User: The target is a bacterial four helix bundle protein: MAAITRFEDILAWQKGRELTQLIYRCSRQDDFARDFALKDQIRRASISITSNIAEGFERDGNKEFVQFLSHAKASCGEVRSQLYVAYDERYLDEPEFEDLQNKCREISRLINGFINYLNKSDFRGRKYIRELREPYMVDSQIC

The starting design is an antibody Fv: VH: QVQLVQSGAEVKKPGASVKVSCKAFGYTSTSSDIHWVRQAPGQGLEWVGWISLDAGFKNYAQKFQGRVTMTRDTSISTAYMELSRLRSDDTAVYYCARLDIVVNAFLIWGQGTMVTVSS VL: DIQMTQSPSSVSASVGDRVTIACRASESMLIIINWYQQRPGKAPQLLIYADDKLQSGVPSRFSGSGSGTDFTLTINSLQPEDFATYYCQQVMISPVTFGGGTKLEIK

Structure prediction before any mutation:
């Protein structure tokens, strides 16, 4: 019996969803909304965070989960980088920029904790056949 | 130094609603997530849900879906938890706590708010 | 939901004793466990995070250990201020869940 039956229950996914909401809200405003290239790129990168977590969760093995978590972490890094462009173009004020930066760092730490656990565990558990799933959990964070 | 200060004790009748506040002091630009945890007399800790102060994003424990509403007022750095259709088994101390993103644990807790539901 | 089962529910001990409190997660997966101390009438305080890491300001007589589904909190050489209730917790998967608590009483 698996306690984790849904990717919606994963904290990193929940925080990624929150970040995506904030990215859409700020990129809908005035000059940011008219920068079609940056708006499109940052929205895609933010969506990719939660998409990769969800897809990794639905896959059959820990190695695949780690791979998708790595992609989610990379997408989080893309959002964090693209926020500097939005800040330099003055689409964001300093408090808003810093808050969004901190949310990206938080998500990256949560994902990295998951990756580190999956890589350091002895892999005694495994995902079952396609009807049943038993996802692995991170047991520690590396500071 | 971050502190969480909660509103005072409440006495309610069954069927009523209660709204508990949690104000953050010494706030930084780091995580703004406020979690709510309750404790019935002589019992253990039970998680109710969380709200982000900046975005208002919410996640509730399934047990409280439909009865709990979490809100916030960013201008005064305050989170609220409202529980409706109160029953006697909702009598508990309600804590707010902040999840620390470095240690992934509830490092900062409010002092607790006693809610008593009695006829 | 991830069930967290603590044992024993209470323990009586003397100052200077060594006490071990167990926490078992309902999943076969490894979970990050935090430990809290709660004194009567007070909010819980973090003792141990990430299974075995001591929070700043917590005495070294406290230690956490375990892996898989089985975790322990150990208190070496009990002091008068250690008589309290202890909770384990996981926070990585919603809903956040706590163990049922272990009340440590003076003998």
């Amino acid at each position: 019996m698996a306690a984790i039956t849904r990717f919606e229950d994963i904290l990193a996914w929940q925080k990624g969803r929150e970040l995506t909401q904030l990215i859409y809200r700020c990129s809908r405003q005035d000059d940011f909304a008219r920068d079609f290239a940056l708006k499109d790129q940052i929205r895609r990168a933010s969506i990719s965070i939660t998409s990769n977590i969800a897809e990794g969760f639905e896959r059959d093995g820990n190695k695949e989960f780690v791979q998708f978590l790595s992609h989610a972490k990379a997408s989080c890094g893309e959002v964090r980088s693209q926020l500097y462009v939005a800040y330099d173009e003055r689409y964001l004020d300093e408090p808003e920029f810093e808050d969004l930066q901190n949310k990206c760092r938080e998500i990256s730490r949560l994902i990295n904790g998951f990756i580190n656990y999956l890589n350091k565990s002895d892999f005694r558990g495994r995902k079952y056949i396609r009807e049943l799933r038993e996802p692995y959990m991170v047991d520690s964070q590396i500071c | 130094q971050v502190q969480l200060v909660q509103s005072g004790a409440e006495v309610k009748k069954p069927g009523a609603s209660v709204k508990v506040s949690c104000k953050a002091f010494g706030y930084t630009s780091t995580s703004s997530d406020i979690h709510w945890v309750r404790q019935a007399p002589g019992q253990g800790l039970e998680w109710v849900g969380w709200i982000s102060l900046d975005a208002g994003f919410k996640n509730y424990a399934q047990k409280f879906q439909g009865r709990v509403t979490m809100t916030r007022d960013t201008s005064i750095s305050t989170a609220y938890m409202e529980l409706s259709r109160l029953r006697s088994d909702d009598t508990a101390v309600y804590y707010c706590a902040r999840l620390d993103i470095v240690v992934n644990a509830f490092l900062i807790w409010g002092q607790g708010t006693m809610v008593t539901v009695s006829s | 939901d991830i069930q967290m089962t603590q044992s024993p529910s209470s323990v009586s001990a003397s100052v200077g004793d060594r006490v071990t409190i167990a926490c078992r997660a309902s999943e076969s997966m490894l979970i990050i466990i935090n430990w809290y101390q709660q004194r009567p009438g007070k909010a819980p305080q973090l003792l141990i995070y990430a299974d075995d890491k001591l929070q700043s300001g917590v005495p070294s007589r406290f230690s956490g250990s375990g892996s898989g589904t089985d975790f322990t909190l150990t208190i070496n050489s009990l002091q008068p201020e250690d008589f309290a209730t202890y909770y384990c917790q996981q926070v990585m998967i919603s809903p956040v869940t706590f163990g049922g608590g272990t009340k440590l009483e003076i003998k």

How does it sit on the target?

Expert: Every structure and outcome here is a computed prediction, with nothing measured. Numbering is sequential along each chain; binder residues carry VH or VL, and unprefixed residues are the target's.

VH faces a charged helical surface. VH D33 forms a salt bridge with K15, and VH D54 with K103, though both also lie near target acids. VH W50 and VH N59 hydrogen-bond to Q14, and VH S52 to E18. In CDR-L3, VL M92 and VL S94 pair backbone to backbone with L11 and D9, while VL L30 in CDR-L1 rests against Y117.

User: Is the variant with VH T30Q and VH N104I worse at binding the target than the start?

Expert: No, it is predicted to be better. VH T30 in CDR-H1 only grazes N102, as VH N104 in CDR-H3 does L110, and both replacements settle against those partners. Glutamine reaches further and isoleucine suits a leucine neighbour, so either could explain the gain. This becomes the reference, the best design so far, on which the next variant is built.

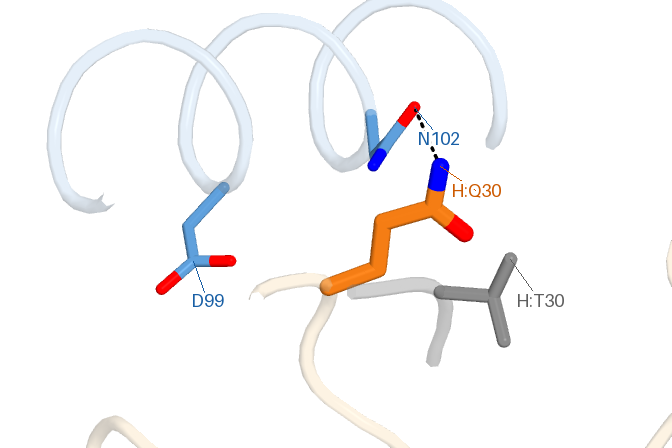
VH T30Q beside D99 and N102, with the old side chain gray, the new one orange and target residues blue. Throughout, dashed lines are the polar contacts of just the one model drawn; a bond that most other predictions lack is treated as absent in the text.

User: Tell me plainly whether VL M29F helps or harms binding.

Expert: It helps, in the prediction. Methionine at this CDR-L1 position makes only glancing contacts, whereas phenylalanine lies against F57 and F65, probably fitting that aromatic patch more snugly. The mutation is kept.

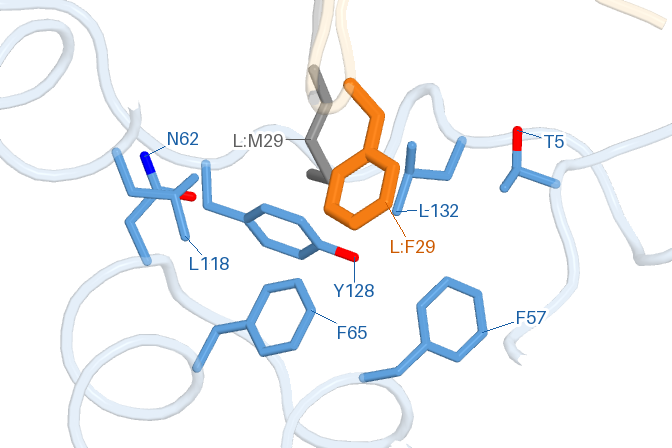
VL M29F with target residues including F57, N62 and F65.

User: Is the variant with VH S52K and VL I93Y a poorer binder than the reference?

Expert: Yes, it is expected to be far poorer. In the reference, VH S52 in CDR-H2 bonds to E18, and VL I93 in CDR-L3 nestles against T5 and I10. The variant cannot be placed reliably on the target, so there are no new contacts to explain the loss or assign blame. Both mutations are dropped.

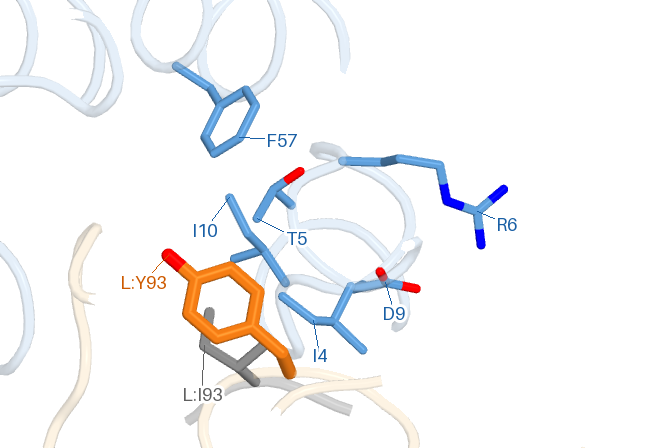
VL I93Y with target residues including T5, D9 and I10.

User: Does VL D51W undermine what the reference already does well?

Expert: No, it keeps pace in predicted binding. The CDR-L2 aspartate hardly reaches K120, while tryptophan leans on Y117. Elsewhere VL M92 gains L110 and VL L30 loses F65, so the changes may cancel. VL D51 stays.

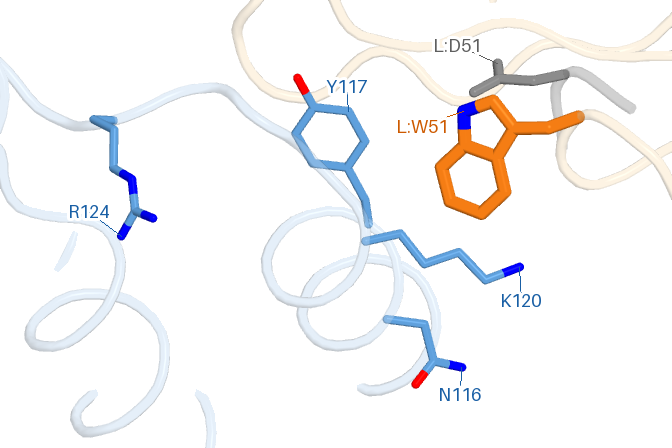
VL D51W near N116, Y117, K120 and R124.

User: What happens to binding in the VL S94T variant?

Expert: It is predicted to go up. Threonine keeps the backbone pairing with D9 and adds hydrogen bonds to the D9 backbone and Q14, while VL M92 gains contact with L110. The extra methyl group may fill space and help orient the hydroxyl. It joins the reference.

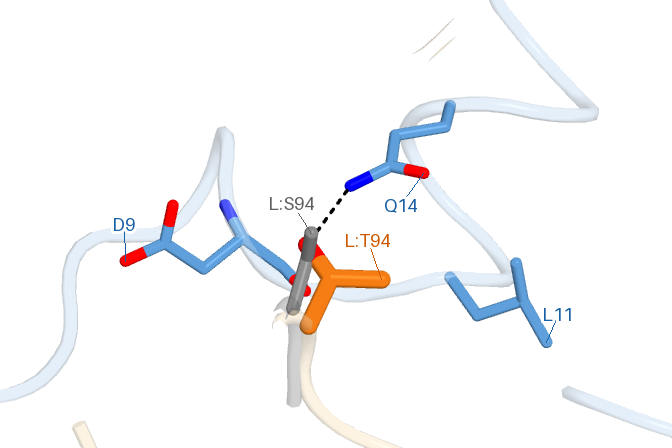
VL S94T beside D9, L11 and Q14.

User: Is VL L30Q together with VL T94S harmful or helpful?

Expert: Very harmful, by the prediction. VL L30 touches I10, F114 and Y117, but the polar glutamine retains only Y117. Serine gives up threonine's added bonds, the binder shifts, and VH S31 loses a hydrogen bond to E106. Undoing the previous gain probably contributes, leaving glutamine's share uncertain. Neither is kept.

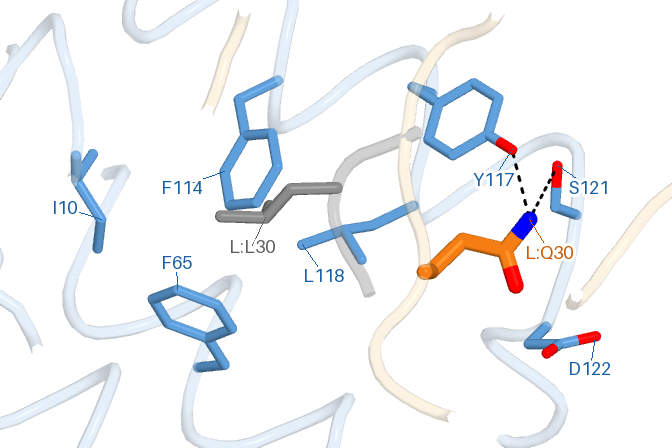
VL L30Q with target residues including I10, F114 and Y117.

User: Is the VH A55S variant worse at binding than the reference?

Expert: No, it is modelled as better, and it is carried forward. Serine preserves this CDR-H2 position's contacts with E18 and L22 and adds a hydrogen bond to E18. VH S52 also gains one to K103. A small hydroxyl seems well suited beside that carboxylate.

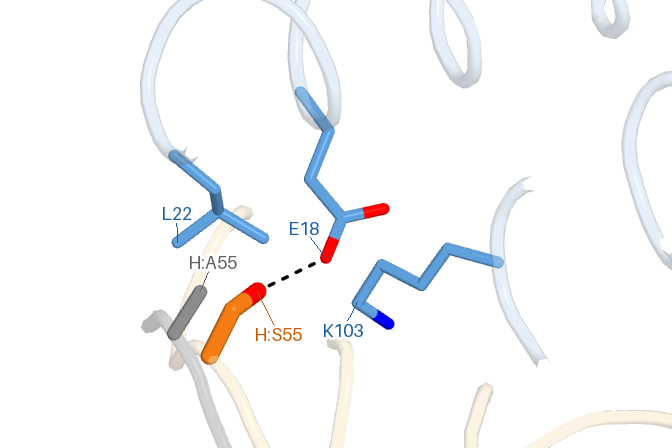
VH A55S beside E18, L22 and K103.

User: Tell me plainly whether VL I32L helps or harms.

Expert: Neither, really, as computed. Isoleucine in CDR-L1 sits against Y117 and leucine merely brushes it, while VH N59 picks up contact with Q14. That loosening appears tolerable, but the reference is unchanged.

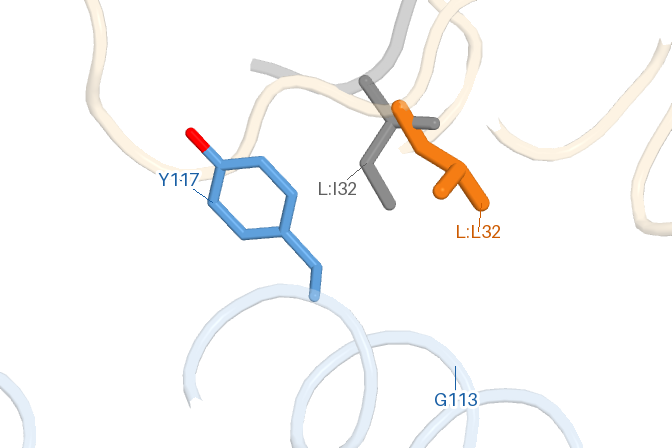
VL I32L near G113 and Y117.

User: Is the variant with VH D54S and VH I101Y a poorer binder?

Expert: No, it is a better binder in the prediction. VH D54 in CDR-H2 pairs with K103 but lies near the like charges of E18 and D99. Serine hydrogen-bonds to both D99 and K103, plausibly relieving repulsion. In CDR-H3, tyrosine trades isoleucine's R109 contact for a broad one across K15, E106 and L110. Both mutations enter the reference, their contributions unseparated.

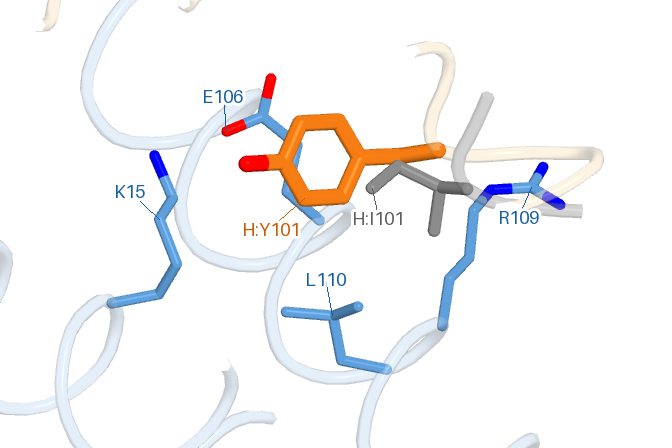
VH I101Y among K15, E106, R109 and L110.

User: Do VH S55Q and VH Y101R undermine what the reference does well?

Expert: Yes, predicted binding falls sharply. Glutamine still touches E18 and L22 but loses serine's hydrogen bond. Arginine forms a salt bridge with E106, yet abandons K15 and L110 and approaches the positive K103. The binder shifts, breaking the bonds from VH S52 to K103 and VH S54 to D99. Either mutation could be responsible, and both are discarded.

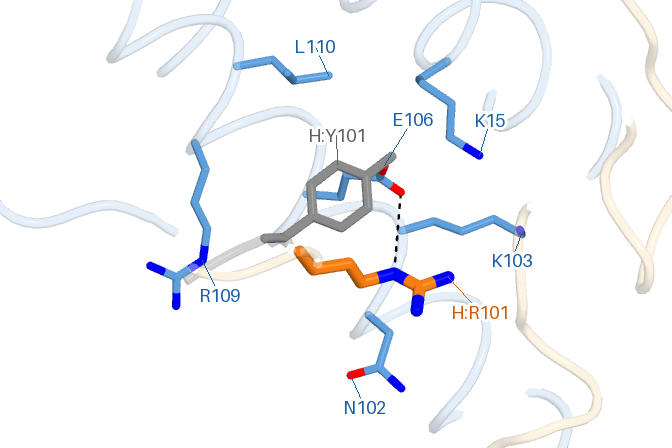
VH Y101R with target residues including K103, E106 and L110.

User: What happens to binding with VL F29R and VL I31L?

Expert: It is expected to stay put. Arginine gives up much of phenylalanine's nonpolar contact but keeps F65 and hydrogen-bonds to the backbones of F57 and R59. VL L30 moves from Y117 to F57 and F65, perhaps compensating. VL position 31, also in CDR-L1, only skims Y117 either way. The reference stands.

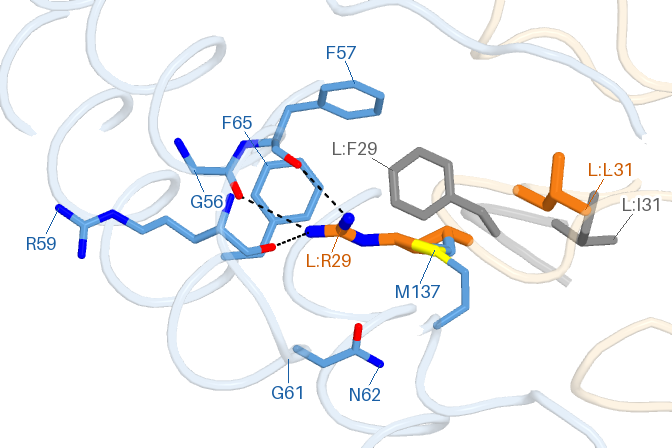
VL F29R and VL I31L with target residues including F57, R59 and F65.

User: Is VL L30F harmful or helpful?

Expert: Neither, going by the prediction. Phenylalanine keeps F114 but loses leucine's contact and backbone hydrogen bond with Y117, which suggests those are dispensable. Leucine remains.

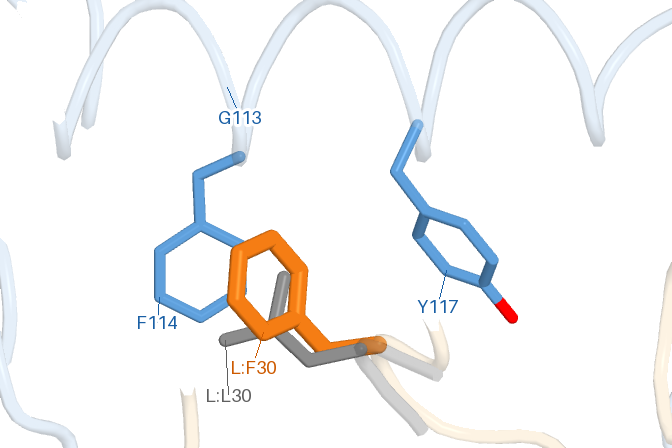
VL L30F near G113, F114 and Y117, with the old binder laid onto the new pose.

User: Is the variant with VL I31L and VL T94L worse at binding?

Expert: No, it is computed to be equivalent, and is not adopted. VL position 31 still scarcely meets Y117. VL L94 retains the backbone pairing with D9 and exchanges threonine's extra hydrogen bonds for contact with L11. Q14 loses its bond to VH W50 but gains one to VH N59. Nonpolar contact can apparently stand in for the hydroxyl.

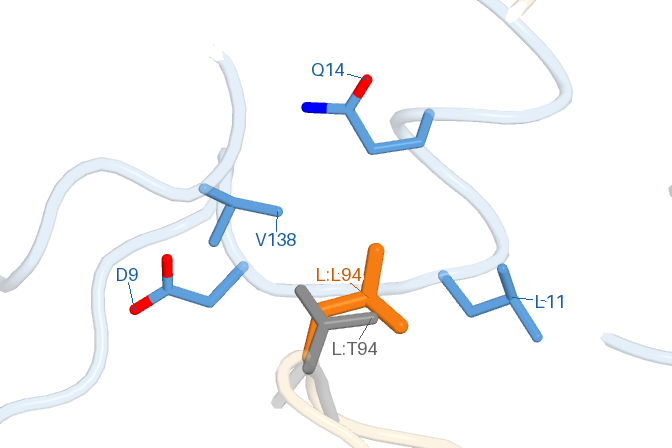
VL T94L with target residues including D9, L11 and Q14.

User: Tell me plainly whether VH S52R with VL F29W helps or harms.

Expert: The pair harms predicted binding. Arginine replaces serine's hydrogen bonds with salt bridges to E18, D99 and E106, but brings positive charge close to K15 and K103. Tryptophan keeps F57 and F65, leaving T5, I10 and F114 for residues including N62 and F123. Repulsion or crowding may outweigh the new contacts, though neither mutation is tested alone. Both are dropped.

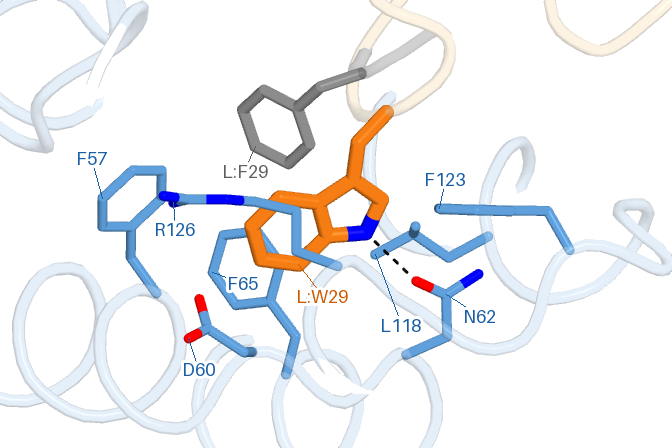
VL F29W with target residues including F57, N62, F65 and F123.

User: Is the VL L30Y variant a poorer binder than the reference?

Expert: No, it is modelled as an equivalent one. Tyrosine holds F114 and swaps Y117 for F57, F65 and L118, while VL I32 also loses Y117. This looks like an even trade across one hydrophobic surface, and leucine stays.

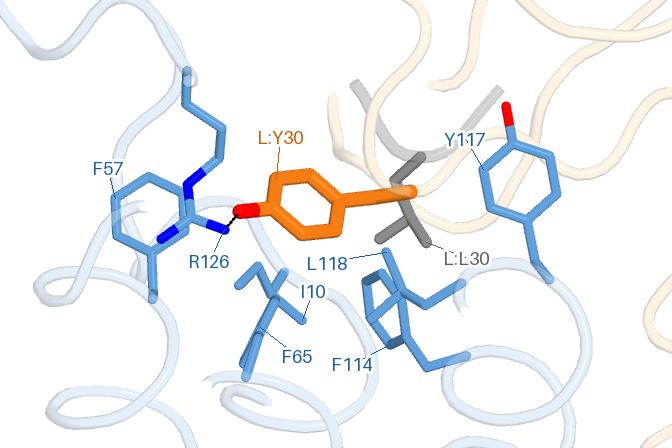
VL L30Y with target residues including F57, F65, F114 and L118.

User: Do VH S31N and VL I32K undermine the reference?

Expert: No, the variant is predicted to keep pace. VH position 31 in CDR-H1 remains at the fringe of D99, N102 and E106. Lysine keeps isoleucine's Y117 contact and adds N116, but VH S52 loses its K103 bond and VL F29 loses F65, possibly offsetting any gain. Neither is retained.

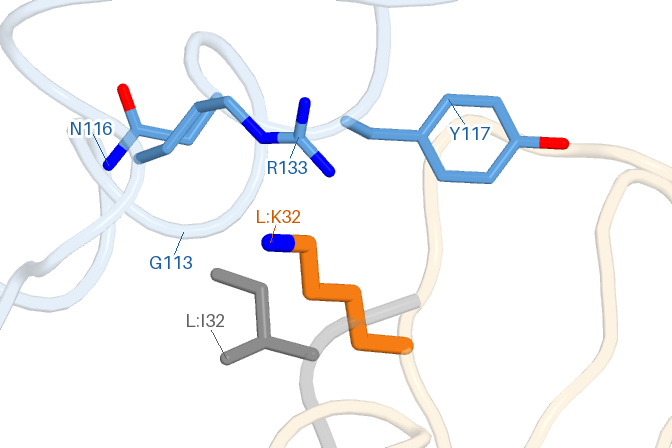
VL I32K with target residues including N116 and Y117.

User: What happens to binding in the VH N59S variant?

Expert: It likely stays put, according to the prediction. The CDR-H2 asparagine rests on Q14, which the shorter serine hardly reaches, so that contact seems to matter little. Asparagine is kept.

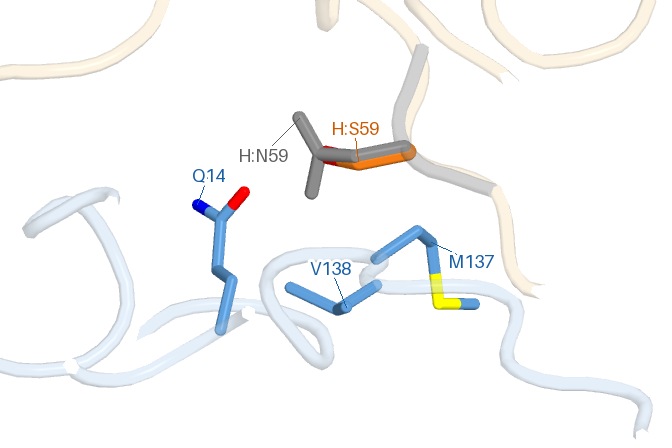
VH N59S near Q14, M137 and V138.

User: Which design is best overall?

Expert: The one carrying VH T30Q, VH D54S, VH A55S, VH I101Y, VH N104I, VL M29F and VL S94T. It is predicted to bind far better than the start, with a confidently modelled interface.

Its sequence is: VH: QVQLVQSGAEVKKPGASVKVSCKAFGYTSQSSDIHWVRQAPGQGLEWVGWISLSSGFKNYAQKFQGRVTMTRDTSISTAYMELSRLRSDDTAVYYCARLDYVVIAFLIWGQGTMVTVSS VL: DIQMTQSPSSVSASVGDRVTIACRASESFLIIINWYQQRPGKAPQLLIYADDKLQSGVPSRFSGSGSGTDFTLTINSLQPEDFATYYCQQVMITPVTFGGGTKLEIK

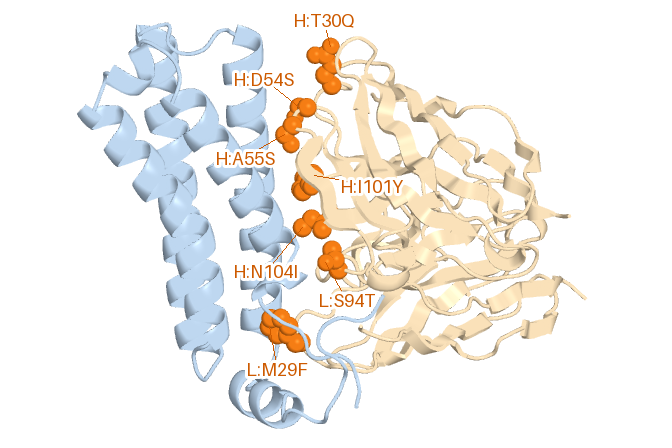
The final complex, with the target pale blue, the binder pale orange and side chains that differ from the start as orange spheres.

User: What does this target want from a binder?

Expert: Against the mixed charges of E18, D99 and K103, the predictions favor small, neutral hydrogen-bonding side chains: serines at VH 52, 54 and 55. Beside them, VH D33 pairs with K15 and VH W50 bonds to Q14. Over L110 they favor tyrosine at VH 101 and isoleucine at VH 104, although each arrives with a second mutation.

In VL, they favor backbone pairing from positions 92 and 94 to L11 and D9, with threonine preferred to serine at 94 and leucine apparently tolerated. VL F29 and VL L30 cover the aromatic surface of F57, F65, F114 and Y117. There is latitude here: arginine at VL 29 holds level in a paired variant, and rings at VL 30 bring no gain.

The predictions argue against long, positive side chains at VH 52 and 101, and against glutamine at VH 55 or VL 30, tyrosine at VL 93 and tryptophan at VL 29. Each of those cautions rests on paired mutations, so none is established alone.